Substitutions in a nanobody against TssJ

The target is the type VI secretion system lipoprotein TssJ from Telmatospirillum sp.

Target sequence: MMAFRTPRLPVWLALPACALLGACQSDPEISHHAAIPVAVAATPTVNPNPDGQPAPIVARVYQLASKDRFLVADPMQLILHDAQTLGEDNLGRDELILEPGTKRSLTLPGNDKVHFVGIVAAYRAIDRNDWRQLVAVPDGDQVLTLDVTLGTGGIRIEQAVAQGRK

Starting nanobody, numbered sequentially along the chain: DVQLQASGGGSVQAGGSLRLSCVASQNIDDFITLGWYRQVPGSQRERVALILAQRTYYAGSVEGRFTISRDNAKNSIYLQMNNLKPEDSAVYYCRARGIEYYWGQGTQVTVSS

In silico complex, binder last:
């Protein structure tokens, strides 16, 4: 009596071999972007105060679902009220404070909903600087790399695409 | 004040190999990125290999053929170039990024058919 209750269900569960083949075809890598390595450096002359002396600068790196709210935002709204301004477009936020002449690195995690990286720096002279930059994230398994400079005149980004690793 | 000395270029037949070297005048742990770039006359420099945060990244055109590496004890970075193709012919430059960007002098690589 007890023997028949056990063998039937485990035998049908042995069909996981077909499920293993199905798992190979369901690799999610095409629906996820690779992590994004970012290098950031602030020049020795960054963010001068009214006397021309360099000053620390706040930079933020946003992982964005869409570019529109980021691109049209008023500078003060985006800098002072970014959560409200970006709303649901903001999928990730990293904040860095850089002293003049310092450097940092970080890695943005992969996410299939991230289509753009937005970079903002809170320059004292916001109206005369390239305080906002946007980079599109490539589709598929390509790796976007970002080399960011925070200089006296604003943000400069050198971007490149590399062949990704699974 | 940071000096980079690139060497190892030359002429080679297609399918051949070359190893480029770049010696820095200071500890290469001080740099946030290390890389190799190449330039064909009339074009912009293109990045072929990068070291960032102990990981390596390659342009698609050289993936699987080129390898960037470093030797901290010798303050050196290297580019091993295998299975060279005529389209790899260019002037190759090493670059180090700390706060500023520092470029080595170019070294010519010529790959003949």
């Amino acid at each position: 009596m007890m023997a028949f209750r056990t063998p039937r269900l485990p035998v049908w569960l042995a069909l996981p071999a077909c499920a293993l083949l199905g798992a190979c075809q369901s690799d999610p890598e095409i629906s996820h972007h690779a992590a994004i390595p970012v290098a950031v450096a602030a020049t020795p002359t960054v963010n001068p105060n009214p006397d021309g002396q360099p000053a620390p600068i706040v930079a933020r790196v946003y992982q964005l679902a869409s570019k529109d709210r980021f691109l049209v935002a008023d500078p003060m709204q985006l800098i002072l009220h970014d959560a409200q301004t970006l709303g649901e477009d903001n999928l990730g936020r990293d904040e860095l404070i850089l002293e003049p002449g310092t450097k940092r690195s970080l890695t943005l995690p992969g996410n299939d909903k991230v289509h753009f990286v937005g970079i903002v720096a809170a320059y004292r002279a916001i109206d005369r600087n390239d305080w906002r930059q946007l980079v599109a994230v490539p589709d598929g398994d390509q790796v976007l790399t970002l080399d960011v400079t925070l200089g006296t005149g604003g943000i400069r980004i050198e971007q490149a695409v590399a062949q990704g690793r699974k | 004040d940071v000096q980079l000395q690139a060497s190892g270029g030359g002429s080679v037949q297609a399918g051949g190999s070359l190893r480029l070297s770049c010696v820095a005048s200071q500890n290469i742990d001080d740099f946030i990125t290390l890389g190799w770039y190449r330039q064909v006359p009339g074009s912009q420099r293109e990045r072929v290999a990068l070291i960032l945060a102990q990981r390596t990244y390659y342009a698609g055109s050289v993936e699987g053929r080129f390898t960037i590496s470093r030797d901290n004890a010798k303050n050196s970075i290297y580019l091993q170039m295998n299975n060279l193709k005529p389209e790899d012919s260019a002037v190759y430059y090493c670059r180090a990024r700390g706060i500023e960007y520092y470029w080595g002098q170019g070294t010519q690589v010529t790959v003949s058919s």

Every structure here is computed, so each verdict on binding is a prediction from a modelled interface rather than a measurement.

Trial 1, Y57I in CDR2, is expected to give a much weaker binder than the starting design. The tyrosine lies against target strand residues P37, V143 and T145, whereas the isoleucine variant cannot be placed reliably on the target. Isoleucine is hydrophobic too, but probably cannot cover the same surface as a flat ring. The start remains the incumbent.

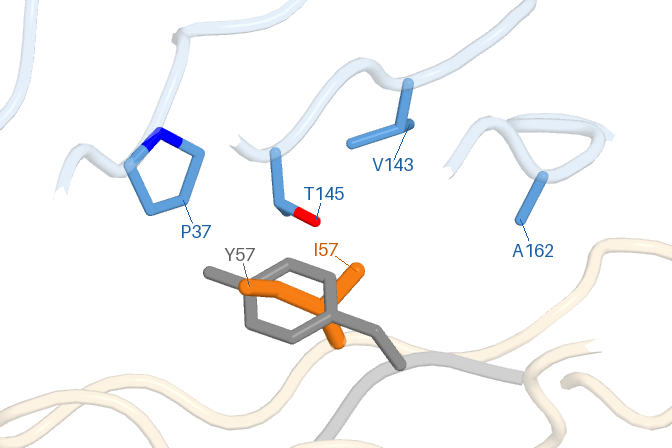
Y57I beside target P37, V143, T145 and A162, with the old side chain gray, the new one orange and target residues blue. Here and below, any dashes link polar atoms that lie close in one sampled model; some don't hold up in repeat predictions, and the text doesn't count them.

Trial 2 makes I99Y in CDR3, and predicted affinity falls steeply. The isoleucine nestles against target P44, G101, T102 and K103. With tyrosine there is no trustworthy bound arrangement, which suggests that this spot has little room for a large ring.

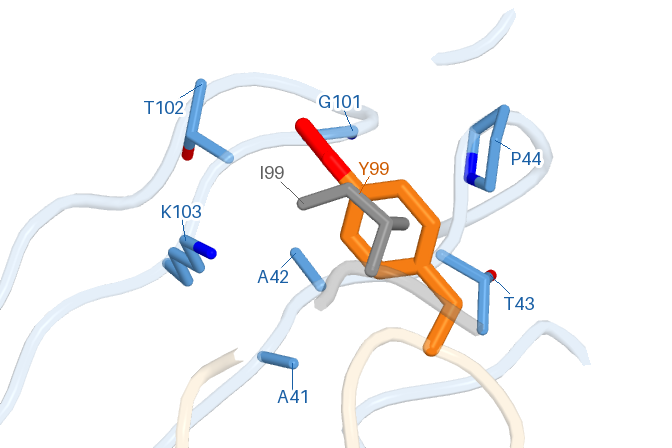
I99Y with target A41 to P44 and G101 to K103.

Trial 3, I32L in CDR1, is predicted to improve binding. Isoleucine touches target A39, K103 and R104, while leucine keeps only A39 and K103, so the contacts alone do not explain the gain. Moving the branch point away from the backbone may let the side chain settle more comfortably against these strands. The L32 variant becomes the incumbent.

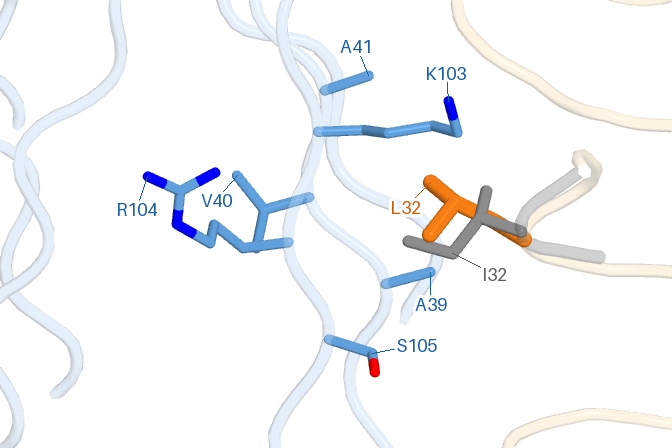
I32L with target A39 to A41 and K103 to S105.

Trial 4 tries Y57F, which is predicted to bind far worse than the incumbent. Tyrosine's packing against target P37, V143 and T145 gives way to an uncertain placement of the nanobody. Only the hydroxyl is removed, so it appears to matter, although no hydrogen bond is seen that would explain why.

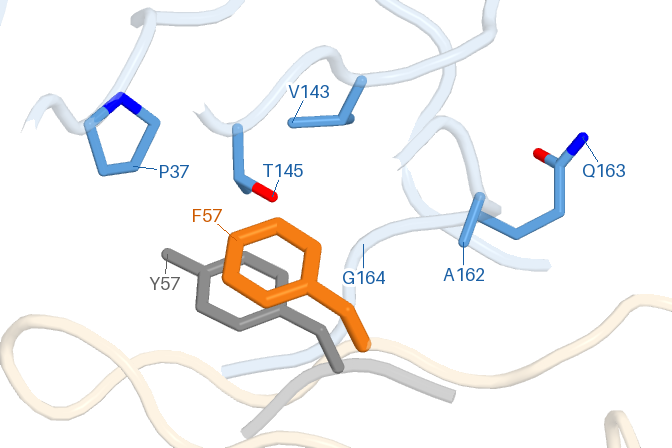
Y57F near target P37, V143, T145 and A162 to G164.

With trial 5, G98D in CDR3, predicted affinity rises. Glycine only grazes target A41 and K103, but aspartate forms a salt bridge with K103, and the neighbouring binder residue I99 gains contact with target A41. Pairing a negative charge with the lysine is the likely benefit, perhaps helped by a better-seated loop. The incumbent now carries both I32L and G98D.

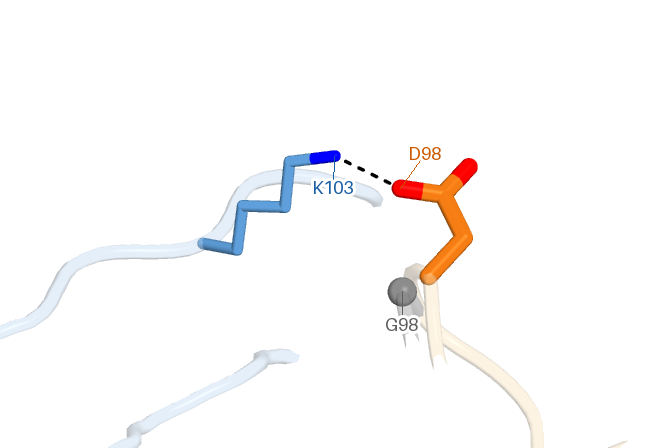
G98D next to target K103.

Trial 6, Y101L in CDR3, is predicted to be very harmful. The binder's tyrosine both rests against target D147 and hydrogen bonds to it. Leucine has no polar group to offer the carboxylate, which may be why no convincing complex emerges.

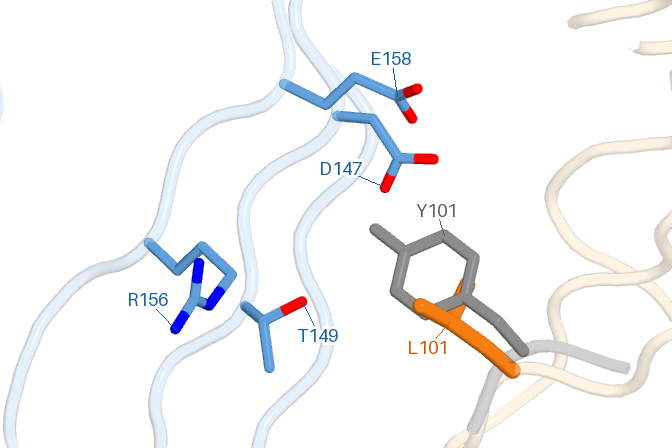
Y101L with target D147, T149, R156 and E158.

Trial 7 introduces T56P in CDR2 and is predicted to impair binding severely. Threonine's backbone hydrogen bonds to the backbone of target R165, and proline retains that bond. The losses lie elsewhere, as binder L50 leaves target T145 and binder I99 leaves target A41. Proline's constrained backbone may alter how the wider binding face sits.

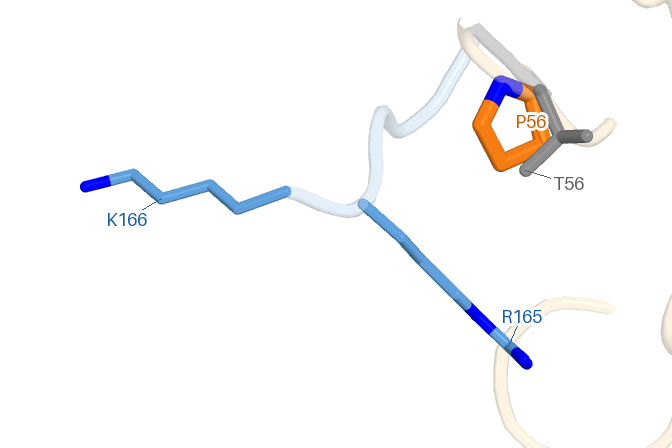
T56P beside target R165 and K166.

Trial 8, F31R in CDR1, is expected to make a far weaker binder. Phenylalanine only brushes target K103, yet the arginine variant has no dependable binding mode. So slight a contact does not account for the drop. The ring may support the shape of CDR1, or a positive charge may be unwelcome near the lysine.

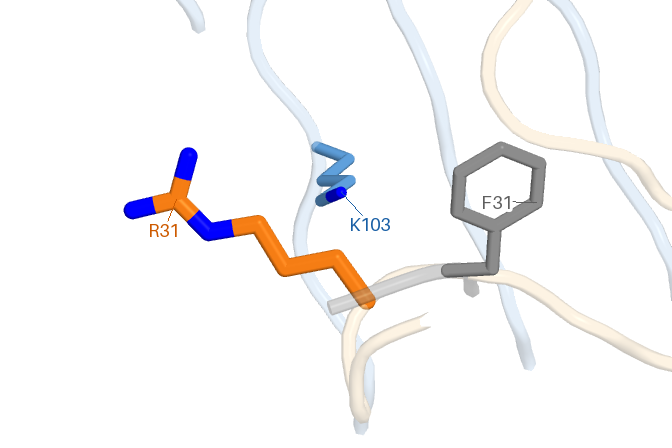
F31R near target K103, with the variant laid onto the incumbent's pose.

In trial 9, Y101H, predicted affinity falls sharply. Tyrosine's hydrogen bond and packing with target D147 have no clear replacement, since the variant's position is uncertain. Histidine is aromatic and can donate a hydrogen bond, but it is shorter and may lack the reach.

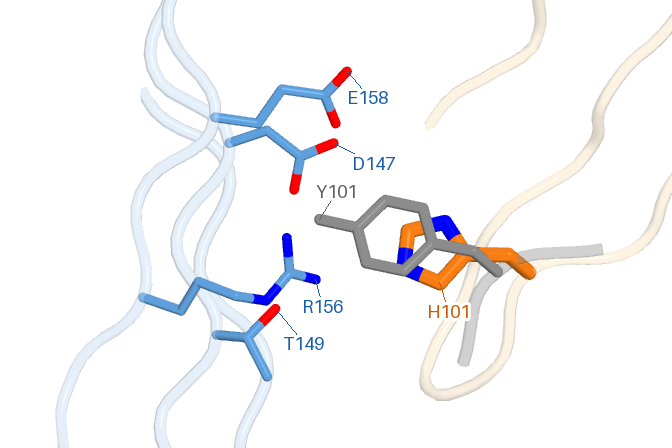
Y101H among target D147, T149, R156 and E158.

Trial 10 places L50S in CDR2, and the variant is predicted to bind much worse. Leucine leans on target T145, while serine leaves the complex poorly defined. A small polar side chain presumably cannot supply the nonpolar surface that suits threonine's methyl group.

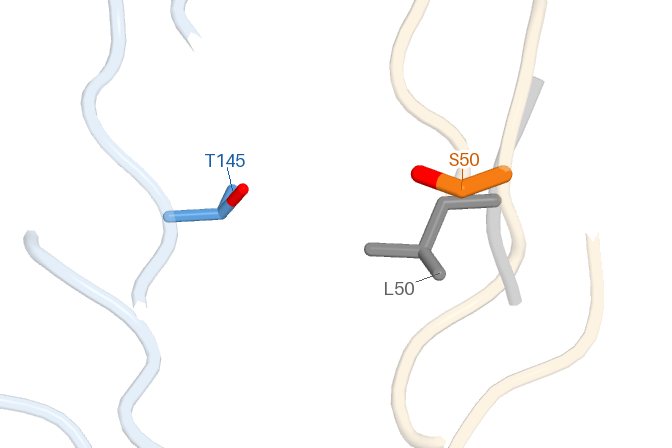
L50S next to target T145.

Trial 11, T56V, is predicted to be strongly harmful. The backbone hydrogen bond to target R165 disappears, valine only skims target G164, and binder I99 again loses target A41. Valine has nearly threonine's shape but, like proline, lacks its hydroxyl, so that group may help hold this part of CDR2 in position.

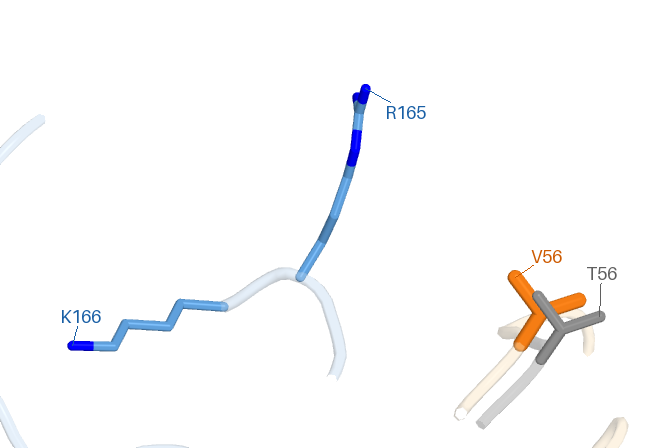
T56V beside target R165 and K166.

Trial 12 makes Y101N, with a large fall in predicted affinity. Where tyrosine engages target D147, asparagine yields no reliable complex to inspect. Taken with leucine and histidine, this suggests that the position needs a broad ring and a far-reaching hydrogen bond donor together.

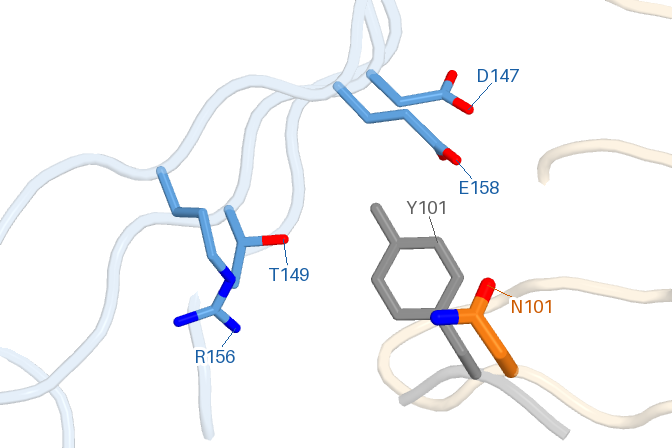
Y101N with target D147, T149, R156 and E158.

Trial 13, L52V in CDR2, is expected to produce a much weaker binder. Leucine covers target P37 and A39, a small nonpolar patch, and the valine variant finds no well-supported placement. Being a carbon shorter and branched nearer the backbone, valine probably falls short of the patch.

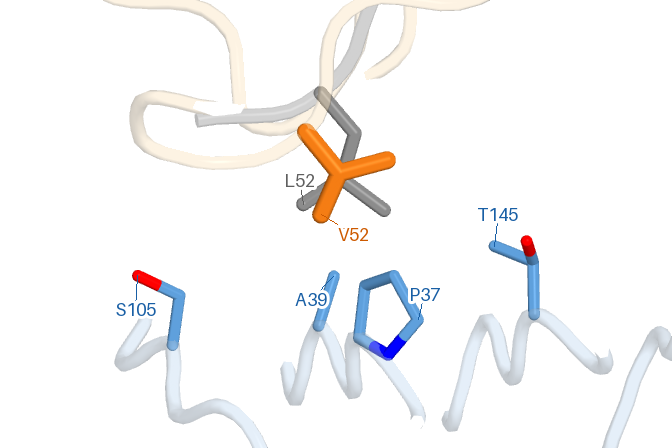
L52V near target P37, A39, S105 and T145.

Trial 14 repeats Y57F, now with D98 in the binder, and it is predicted to impair binding greatly. The nanobody shifts, so the ring meets target P37 and T107 instead of P37, V143 and T145. Binder L50 moves from target T145 to P37, binder L52 gains target S105, and binder E46 hydrogen bonds to the backbone of target Q163. Meanwhile, Q163 loses its backbone bond with binder Y58 and its contact with binder E63. The new contacts apparently do not compensate, and both Y57F trials point to a role for the hydroxyl.

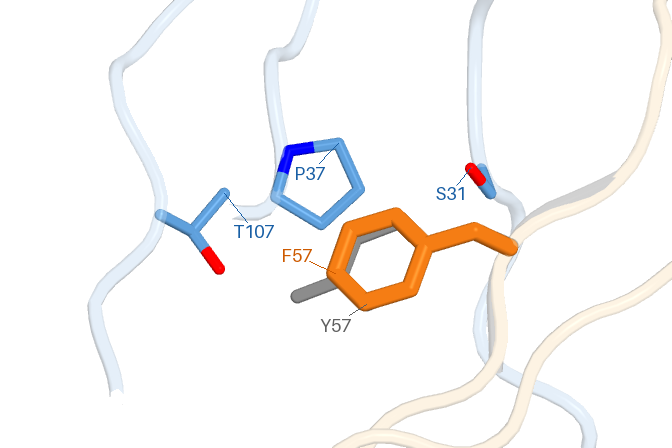
Y57F with target S31, P37 and T107, with the incumbent laid onto the new pose.

Trial 15, I99V, is predicted to bind worse, though the loss is smaller than with tyrosine at this position. In the incumbent, isoleucine contacts target A41, G101, T102 and K103, whereas valine keeps just G101 and T102. Isoleucine seems well sized for the site, with valine too short and tyrosine too bulky.

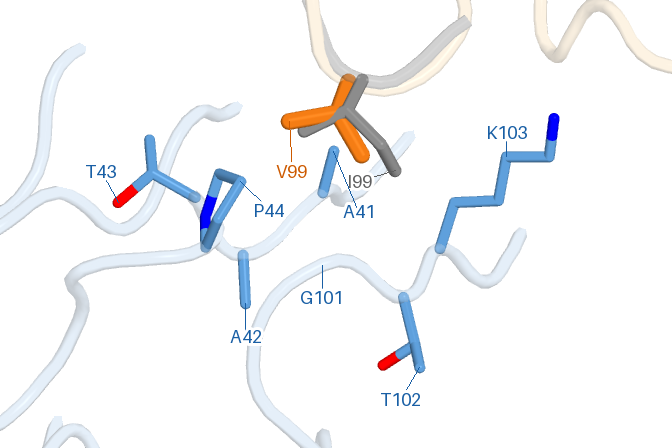
I99V with target A41 to P44 and G101 to K103.

Trial 16 makes L32H, and predicted affinity falls a long way. Leucine sits against target A39 and K103, but the histidine variant cannot be positioned with any certainty. A polar ring is plausibly a poor match for alanine's methyl group and the hydrocarbon stem of lysine, which accommodate both leucine and isoleucine.

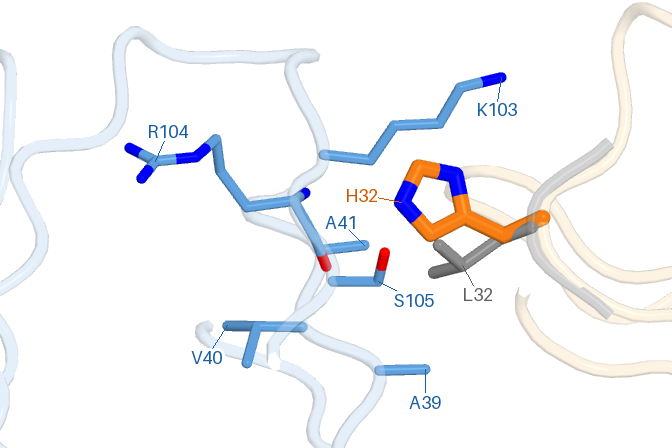
L32H near target A39 to A41 and K103 to S105, with the variant laid onto the incumbent's pose.

The best design of the series carries I32L and G98D, and it is expected to be a much stronger binder than the start.

Its sequence: DVQLQASGGGSVQAGGSLRLSCVASQNIDDFLTLGWYRQVPGSQRERVALILAQRTYYAGSVEGRFTISRDNAKNSIYLQMNNLKPEDSAVYYCRARDIEYYWGQGTQVTVSS

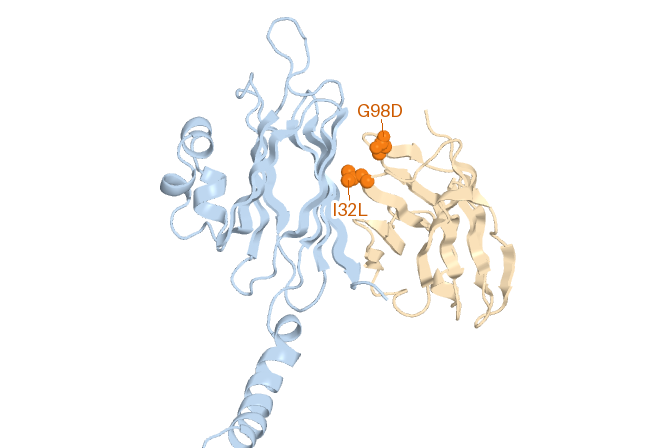
The whole final complex, with the target pale blue, the binder pale orange and the side chains changed by I32L and G98D as orange spheres.

For this largely strand-built face of TssJ, the predictions favor closely fitted aliphatic side chains alongside complementary charges. The binder's L32 covers target A39 and K103, its L50 meets target T145, its L52 lies over target P37 and A39, and its I99 fits against target A41 and G101 to K103. An acid at binder position 98 pairs with target K103. Binder R95 forms salt bridges with target D147 and E158, and binder R97 with D147, although neither arginine is varied here.

The predictions also favor tyrosine at binder positions 57 and 101, the former over target P37, V143 and T145 and the latter hydrogen bonded to target D147. They favor keeping binder F31 and T56 too, even though these side chains make little direct contact. The substitutions to avoid are those that shorten the aliphatic residues, replace them with rings or polar groups, or remove the hydroxyls at binder positions 56, 57 and 101, however conservative the change looks.